The target was the XRE family transcriptional regulator, master regulator for biofilm formation, from Bacillaceae.

Target sequence: MLGNIIQKLRKEKNLTLSQLAEKTSISKSYLSQIERNIQSNPSIEILGKIAKVLDVDIQTLLSQDTAKSDTNDNGKGNVKNWNIFINIALESGLINEKDLIELRKALQKGKK

Starting minibinder: MSKEERIRILKLLIRIAKFLTYENYMAIKAATSGKERRSLIEEYRAGKKMLKKLKELLKEVEAQ

The two are predicted to dock like this:
């Protein structure tokens, strides 16, 4: 769960919830809701602020939020975040495969 | 798959796509070569297109 990871990382950095709130400019109450998994859907901007202060890639937070049962070594980095998106989209069957192929082509064009 | 589960997955995909699109936007601003910037713009446009499709699909599922 996203909140568990944020709390773990915060404690590893020896930051209190108040200190994290100050450094991120996010209210202490909202951070508490996030860590307790009461607020499970924070905005991307909020996640980015938290990730910066905790010195992790935001993809680490997103991977833990999307990992349900099998969280192999998904710490392969952020440039592969579209791979995480594509894998989830393919497994769900909700997204047109043509659209996913088109997206992947655009992403490959950007890599070497 | 239930309606609620489809909505949850689509909302997750939208959150991921928003993040990746934002990250691409920031990378475009930091790009130092025209070739690199043009490539990143293509990724950004592809990401925005996918995000639009996801939002439309979510709206359709929510209406079911």
């Amino acid at each position: 769960m996203l909140g568990n990871i944020i709390q773990k990382l915060r404690k590893e950095k020896n930051l209190t919830l108040s200190q994290l709130a100050e450094k991120t400019s996010i209210s202490k109450s909202y951070l508490s809701q996030i860590e307790r998994n009461i607020q499970s859907n924070p905005s991307i901007e909020i996640l980015g602020k938290i990730a910066k202060v905790l010195d992790v890639d935001i993809q680490t937070l997103l991977s833990q939020d999307t990992a349900k049962s099998d969280t192999n070594d998904n710490g392969k980095g952020n440039v592969k975040n579209w791979n995480i998106f594509i894998n989830i989209a393919l497994e769900s069957g909700l997204i047109n495969e043509k659209d996913l192929i088109e997206l992947r082509k655009a992403l490959q064009k950007g890599k070497k | 798959m239930s309606k609620e589960e489809r909505i949850r997955i689509l909302k997750l995909l939208i959150r991921i796509a928003k993040f990746l699109t934002y990250e691409n936007y920031m990378a475009i601003k930091a790009a130092t070569s025209g070739k690199e910037r043009r490539s990143l713009i293509e990724e950004y446009r592809a990401g925005k297109k996918m995000l639009k499709k996801l939002k439309e699909l979510l709206k359709e599922v929510e209406a079911q």

All structures and binding effects described here were computed with a model, not measured.

## Variant 1: L40F

L40, on binder helix 2, had no stable contact with the target. For binding, L40F was predicted to be inconsequential. The phenylalanine found no lasting partner either, so the starting design remained the parent, the design on which new mutations were made.

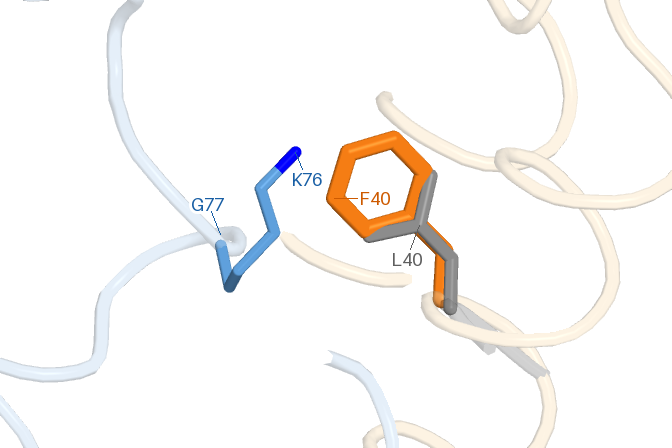
L40F near target K76 and G77, with the old binder overlaid on the new pose (old side chain gray, new one orange, target residues blue). Throughout, dashed lines are the polar contacts of just the one model drawn; a bond that most other predictions lack is treated as absent in the text.

## Variant 2: I9L/A17W

On binder helix 1, I9 rested on target S92 and L94, and A17 on target W82 and F85. Per the model, I9L/A17W probably impaired recognition of the target, and it was dropped. The variant could not be placed reliably. Tryptophan may have been too large for alanine's spot against those aromatic rings, though neither mutation was tested alone.

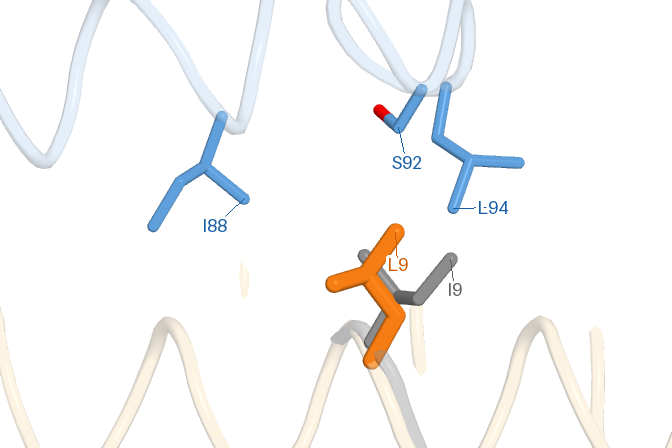
I9L overlaid on the parent's pose, with target I88, S92 and L94.

## Variant 3: L13K/I16L

Binder L13 sat against target F85, I88, A89 and I95, while I16, a turn along helix 1, also touched target F85. With L13K/I16L, affinity was expected to fall, so the parent stayed. No dependable pose emerged. Burying a charged lysine in that hydrophobic patch seemed the likelier problem, although I16L could have contributed.

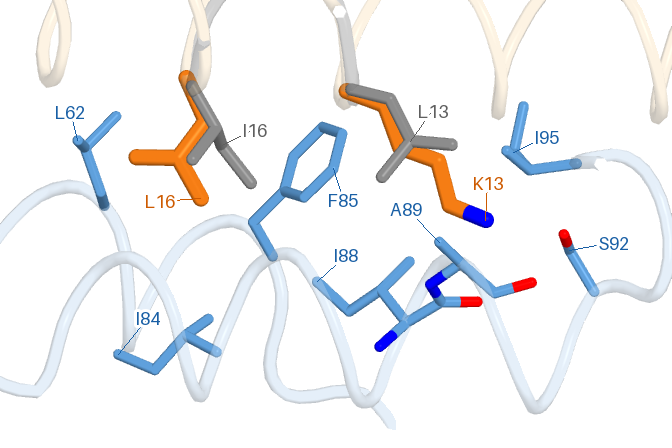
L13K/I16L overlaid on the parent's pose, with target residues including F85, I88, A89 and I95.

## Variant 4: L10F

L10, on binder helix 1, leaned on target L94. The verdict on L10F was weaker predicted affinity, and leucine was retained. The binding geometry became uncertain. Both residues are hydrophobic, so size or shape presumably mattered here.

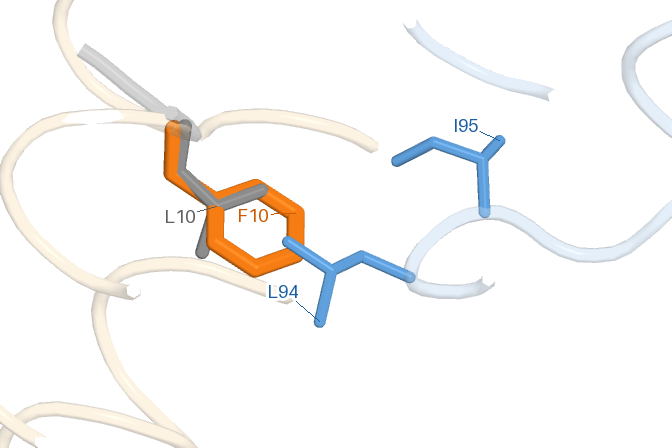
L10F overlaid on the parent's pose, beside target L94 and I95.

## Variant 5: I9V/K18I

Binder I9 touched target S92 and L94, whereas K18, also on helix 1, had no regular partner. For binding to the target, I9V/K18I was modelled as neutral and was not kept. The pose shifted: the smaller V9 held only target L94, and I18 grazed target N41, P42, I44, L47 and L62. Small losses and gains may have cancelled.

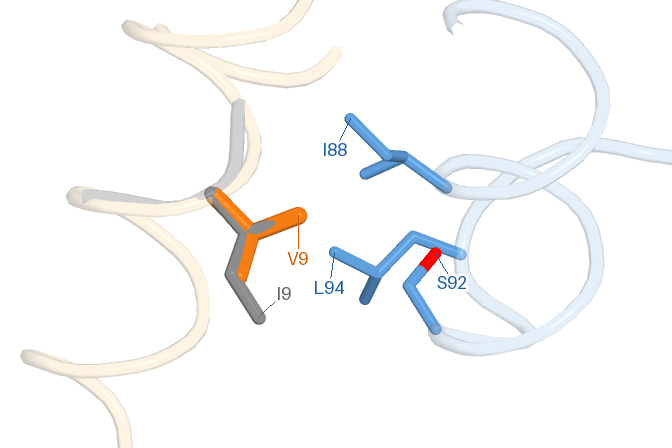
I9V with target I88, S92 and L94, the old binder overlaid on the new pose.

## Variant 6: L13I/K18S

Binder L13 lay in the patch formed by target F85, I88, A89 and I95, while binder K18 was unengaged. According to the model, L13I/K18S probably hurt recognition, and it was discarded. There was no trustworthy pose to inspect. Position 18 had already tolerated a replacement, so isoleucine's branching near the backbone at 13 was the more plausible, though unproven, cause.

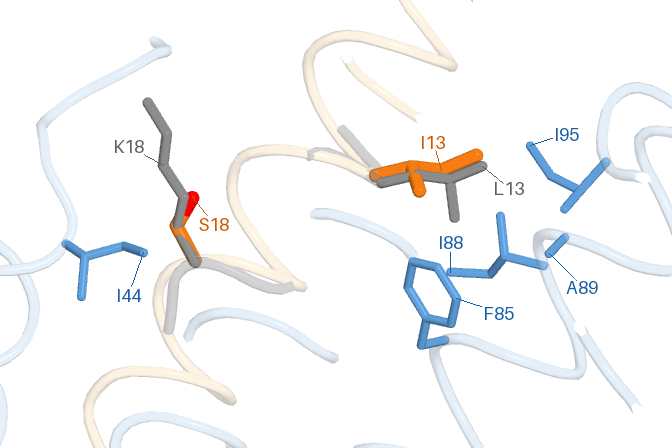
L13I/K18S overlaid on the parent's pose, with target I44, F85, I88, A89 and I95.

## Variant 7: L10M/F19E

On binder helix 1, L10 contacted target L94, and F19 covered target I44, I58 and Q59. With L10M/F19E in the binder, predicted affinity fell and the parent stood. The model could not settle on a placement. Putting a carboxylate against isoleucines was probably costly, but methionine's share could not be separated.

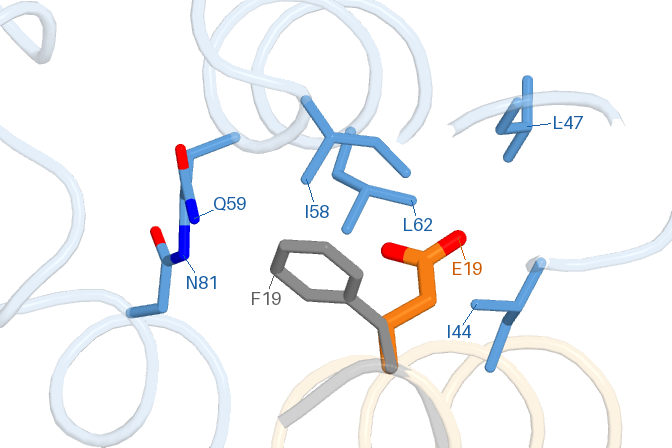
F19E overlaid on the parent's pose, with target residues including I44, I58, Q59 and L62.

## Variant 8: R15S

R15, on binder helix 1, lay against target N41 and hydrogen-bonded to it. R15S left predicted affinity about as it was and was not adopted. S15 touched target I58, binder I16 gained target I44, and binder L13 lost target I95. The arginine's hydrogen bond was apparently dispensable, or offset by the repacking.

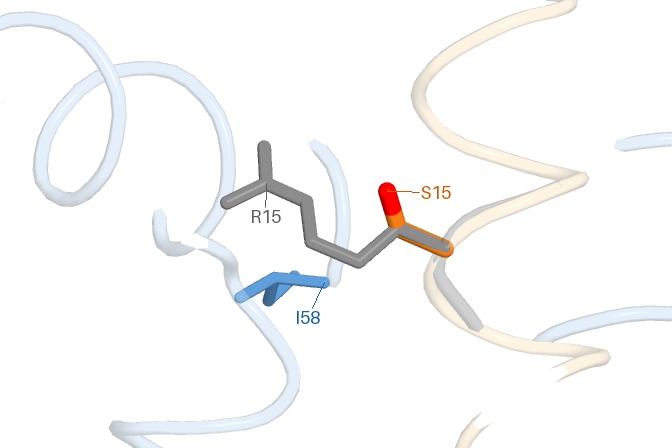
R15S with target I58, the old binder overlaid on the new pose.

## Variant 9: A46W/L54F

On binder helix 2, A46 brushed target L103 and A106, and L54 nestled against target F85 and I95. For binding, A46W/L54F was predicted to be harmful, so it was set aside. Its position on the target was unresolved. Both mutations added bulk facing the target, and either might have caused crowding.

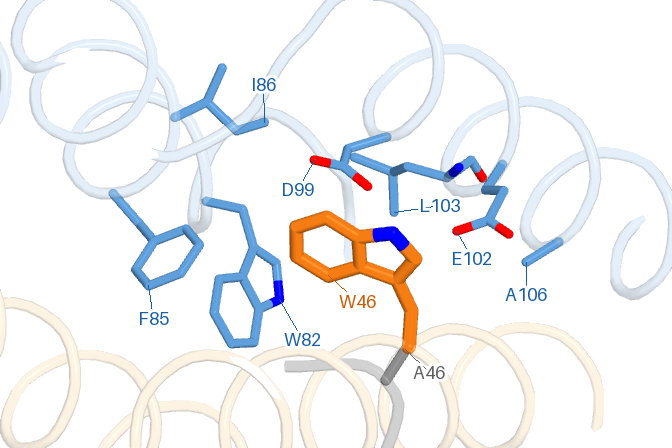
A46W with target residues including W82, F85, L103 and A106.

## Variant 10: E42F

E42, on binder helix 2, only skimmed target A106. Per the model, E42F probably left recognition intact, and the parent was unchanged. The ring made no persistent contact, and binder F19 lost its packing against target Q59. Extra hydrophobic surface seemingly offered little with nothing to cover.

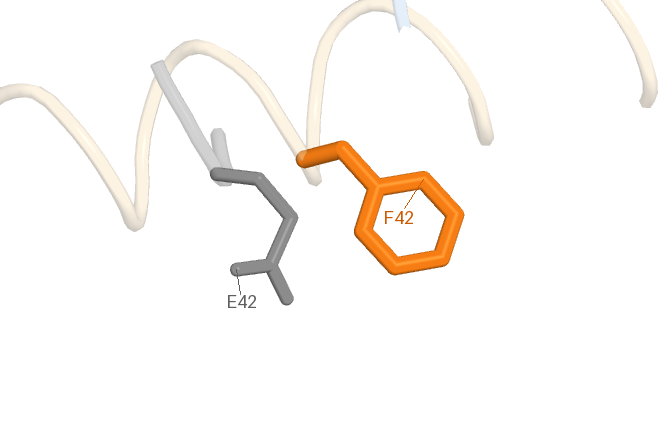
E42F, with no target residue close enough to draw.

## Variant 11: L12Q/E43L

L12, on binder helix 1, had no consistent partner, while E43, on helix 2, touched target L107. With L12Q/E43L, predicted affinity rose, and this became the parent.

In a shifted pose, Q12 met target I44 and L43 packed against target W82, A106 and L107. Binder L13 gained target I44, binder I16 gained target I58, and binder E42 formed a salt bridge with target K109. Binder L13 and M50 lost target I95 and L103, respectively. Leucine plausibly suited its nonpolar surroundings better than glutamate, but either mutation could have driven the gain.

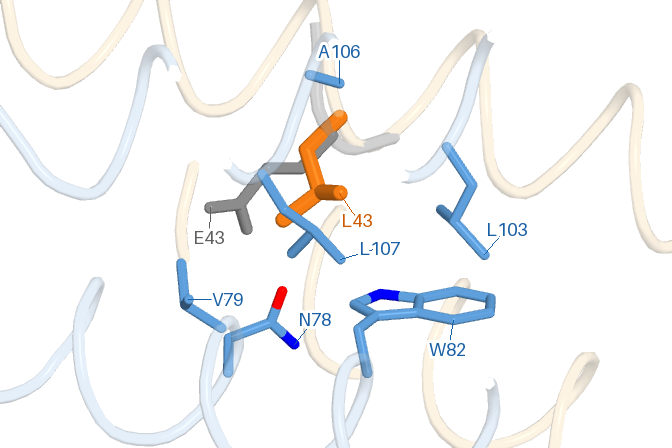
E43L with target residues including W82, A106 and L107, the old binder overlaid on the new pose.

## Variant 12: E23Q

E23, on binder helix 1, had originally hydrogen-bonded to target Q59, but now only grazed target L62, S63, Q64, N78 and N81. The verdict on E23Q was improved predicted affinity, and it was carried forward.

Q23 hydrogen-bonded to the backbone of target L62, and binder F19 and L20 gained packing on that same leucine. Glutamine's amide can donate a hydrogen bond to a backbone carbonyl, which a charged glutamate cannot, and that likely explained the gain.

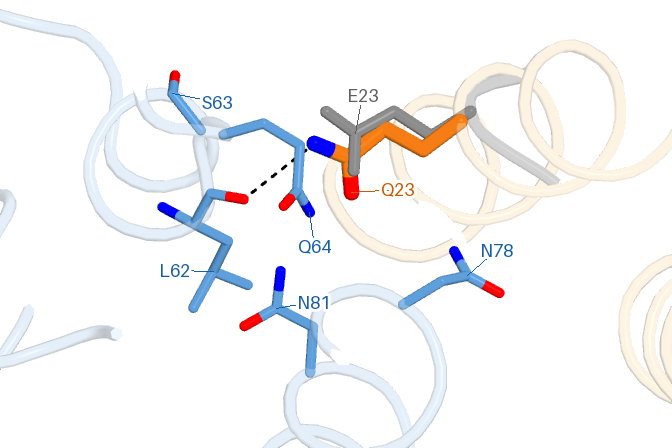
E23Q with target L62, S63, Q64, N78 and N81.

## Variant 13: I9E/L43F

Binder I9 rested on target L94, and binder L43 on target W82, A106 and L107. For binding, I9E/L43F was predicted to be very harmful and was rejected.

E9 hardly reached target L94, while F43 added target V79 and L103. Other contacts appeared, including a hydrogen bond from binder N24 to target W82, but target L62 lost both its bond to binder Q23 and its packing with binder L20. Charge at 9 may have spoiled a hydrophobic contact, or the larger ring at 43 may have disturbed the fit.

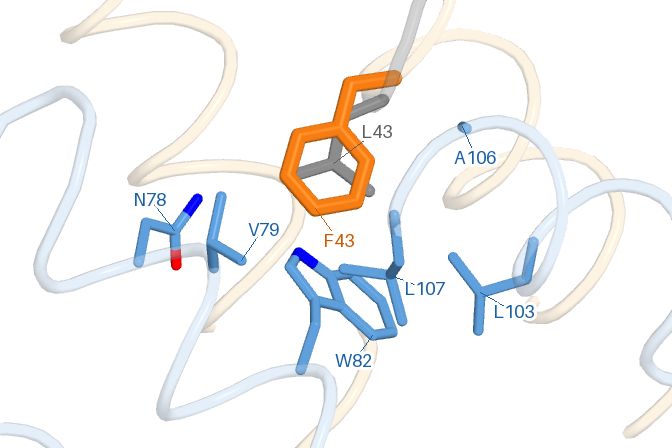
L43F with target N78, V79, W82, L103, A106 and L107.

## Variant 14: F19L/E42A

Binder F19 lay across target Q59, L62 and S63, and binder E42 paired with target K109. By the model's account, F19L/E42A probably impaired recognition, so neither mutation was kept. L19 no longer reached target S63, A42 could not form the salt bridge, and binder L20 lost target L62. Reduced packing, the missing charge pair or both could have been responsible.

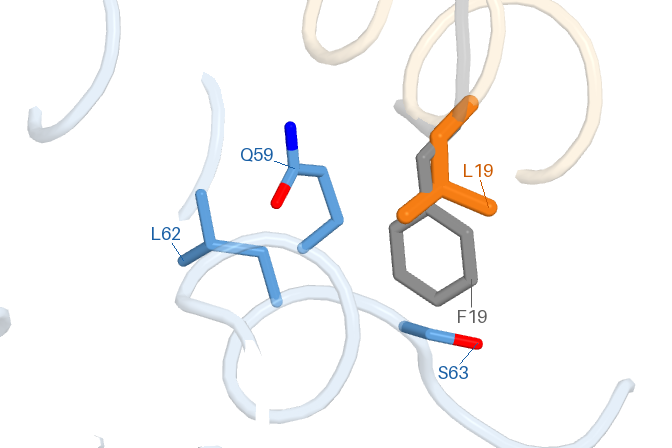
F19L with target Q59, L62 and S63.

## Variant 15: R15K/S39H

In this parent, binder R15 just brushed target Q59, and S39, on helix 2, skimmed target K109 and G110. With R15K/S39H, affinity was expected to rise, making this the new parent.

K15 only grazed target D57 and Q59, and H39 had no stable partner, so their own contacts did not explain the result. The benefit may have been indirect: binder Q23 and N24 gained hydrogen bonds to target N81 and W82, respectively, and binder L40 met target G75.

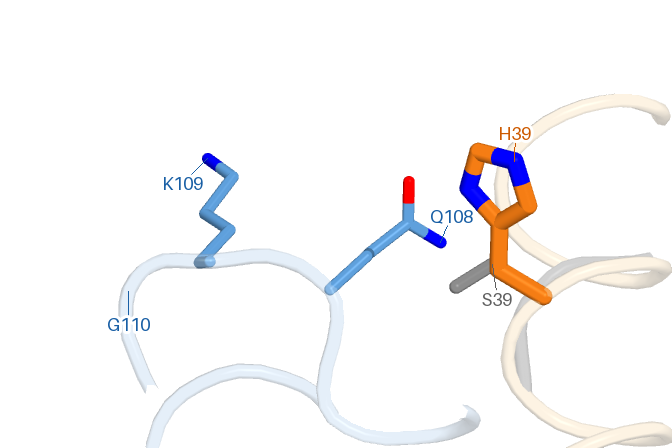
S39H with target Q108, K109 and G110.

## Variant 16: G47Y/K49Y

On binder helix 2, G47 lightly touched target W82 and L103, and K49 formed a salt bridge with target E102. G47Y/K49Y sharply weakened predicted affinity and was dropped. No reliable complex was obtained. A tyrosine in glycine's narrow space could have wedged the proteins apart, though K49Y also removed the salt bridge's positive charge.

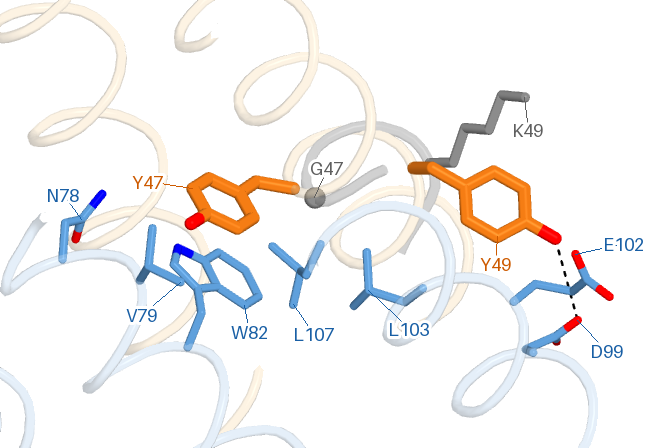
G47Y/K49Y with target residues including W82, E102 and L103.

## Variant 17: K49M

Here binder K49, the salt-bridge partner of target E102, was changed alone. For binding, K49M was computed to make little difference, and lysine stayed. M49 packed against target E102, while binder N24 lost its hydrogen bond to target W82. The salt bridge therefore looked replaceable, suggesting that tyrosine bulk, perhaps at 47, had troubled the previous variant.

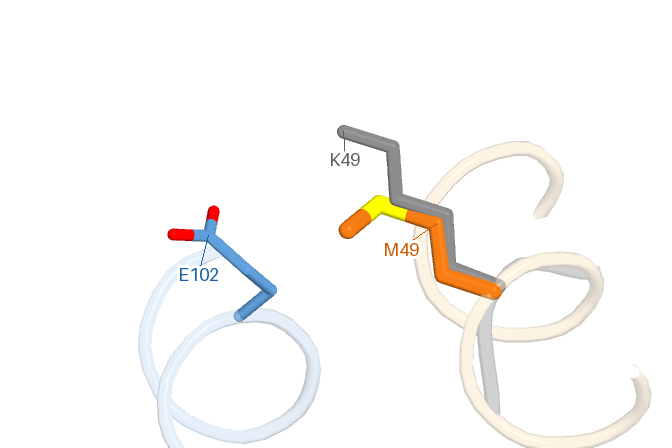
K49M with target E102.

## What the predictions favored

The best design was variant 15, carrying L12Q/R15K/E23Q/S39H/E43L, and it was predicted to bind far better than the start.

Final sequence: MSKEERIRILKQLIKIAKFLTYQNYMAIKAATSGKERRHLIELYRAGKKMLKKLKELLKEVEAQ

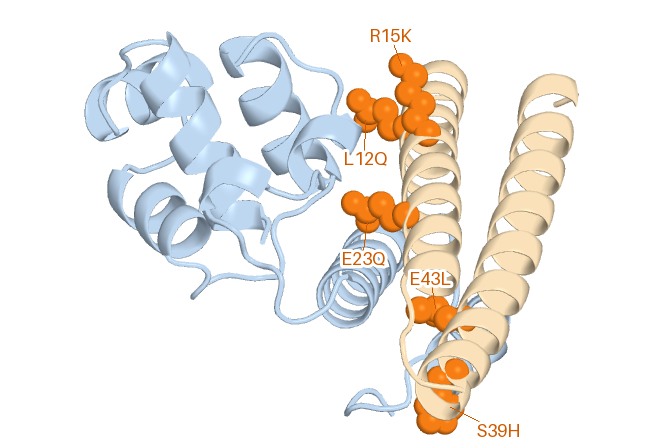
The final complex, with the target pale blue, the binder pale orange and side chains changed from the start as orange spheres.

The predictions favored a closely fitted hydrophobic face. On binder helix 1, I9 and L10 covered target L94, while L13, I16 and A17 gathered around target F85, and F19 and L20 met target L62. On helix 2, M50 and L54 joined in at target F85, and L43 lay against target V79, W82, A106 and L107.

Beside that face, the model preferred a neutral amide at binder position 23, bonding to the target's L62 backbone and N81. This was the only gain isolated to one mutation. Binder positions 15, 40, 42 and 49 each tolerated a single substitution in the parent tested.

The predictions argued against phenylalanine at binder position 10. Less certainly, because the mutations came in pairs, they also disfavored charge at 9, 13 or 19, reshaping L13, shrinking F19, and aromatic bulk at 17, 43, 46, 47 or 54.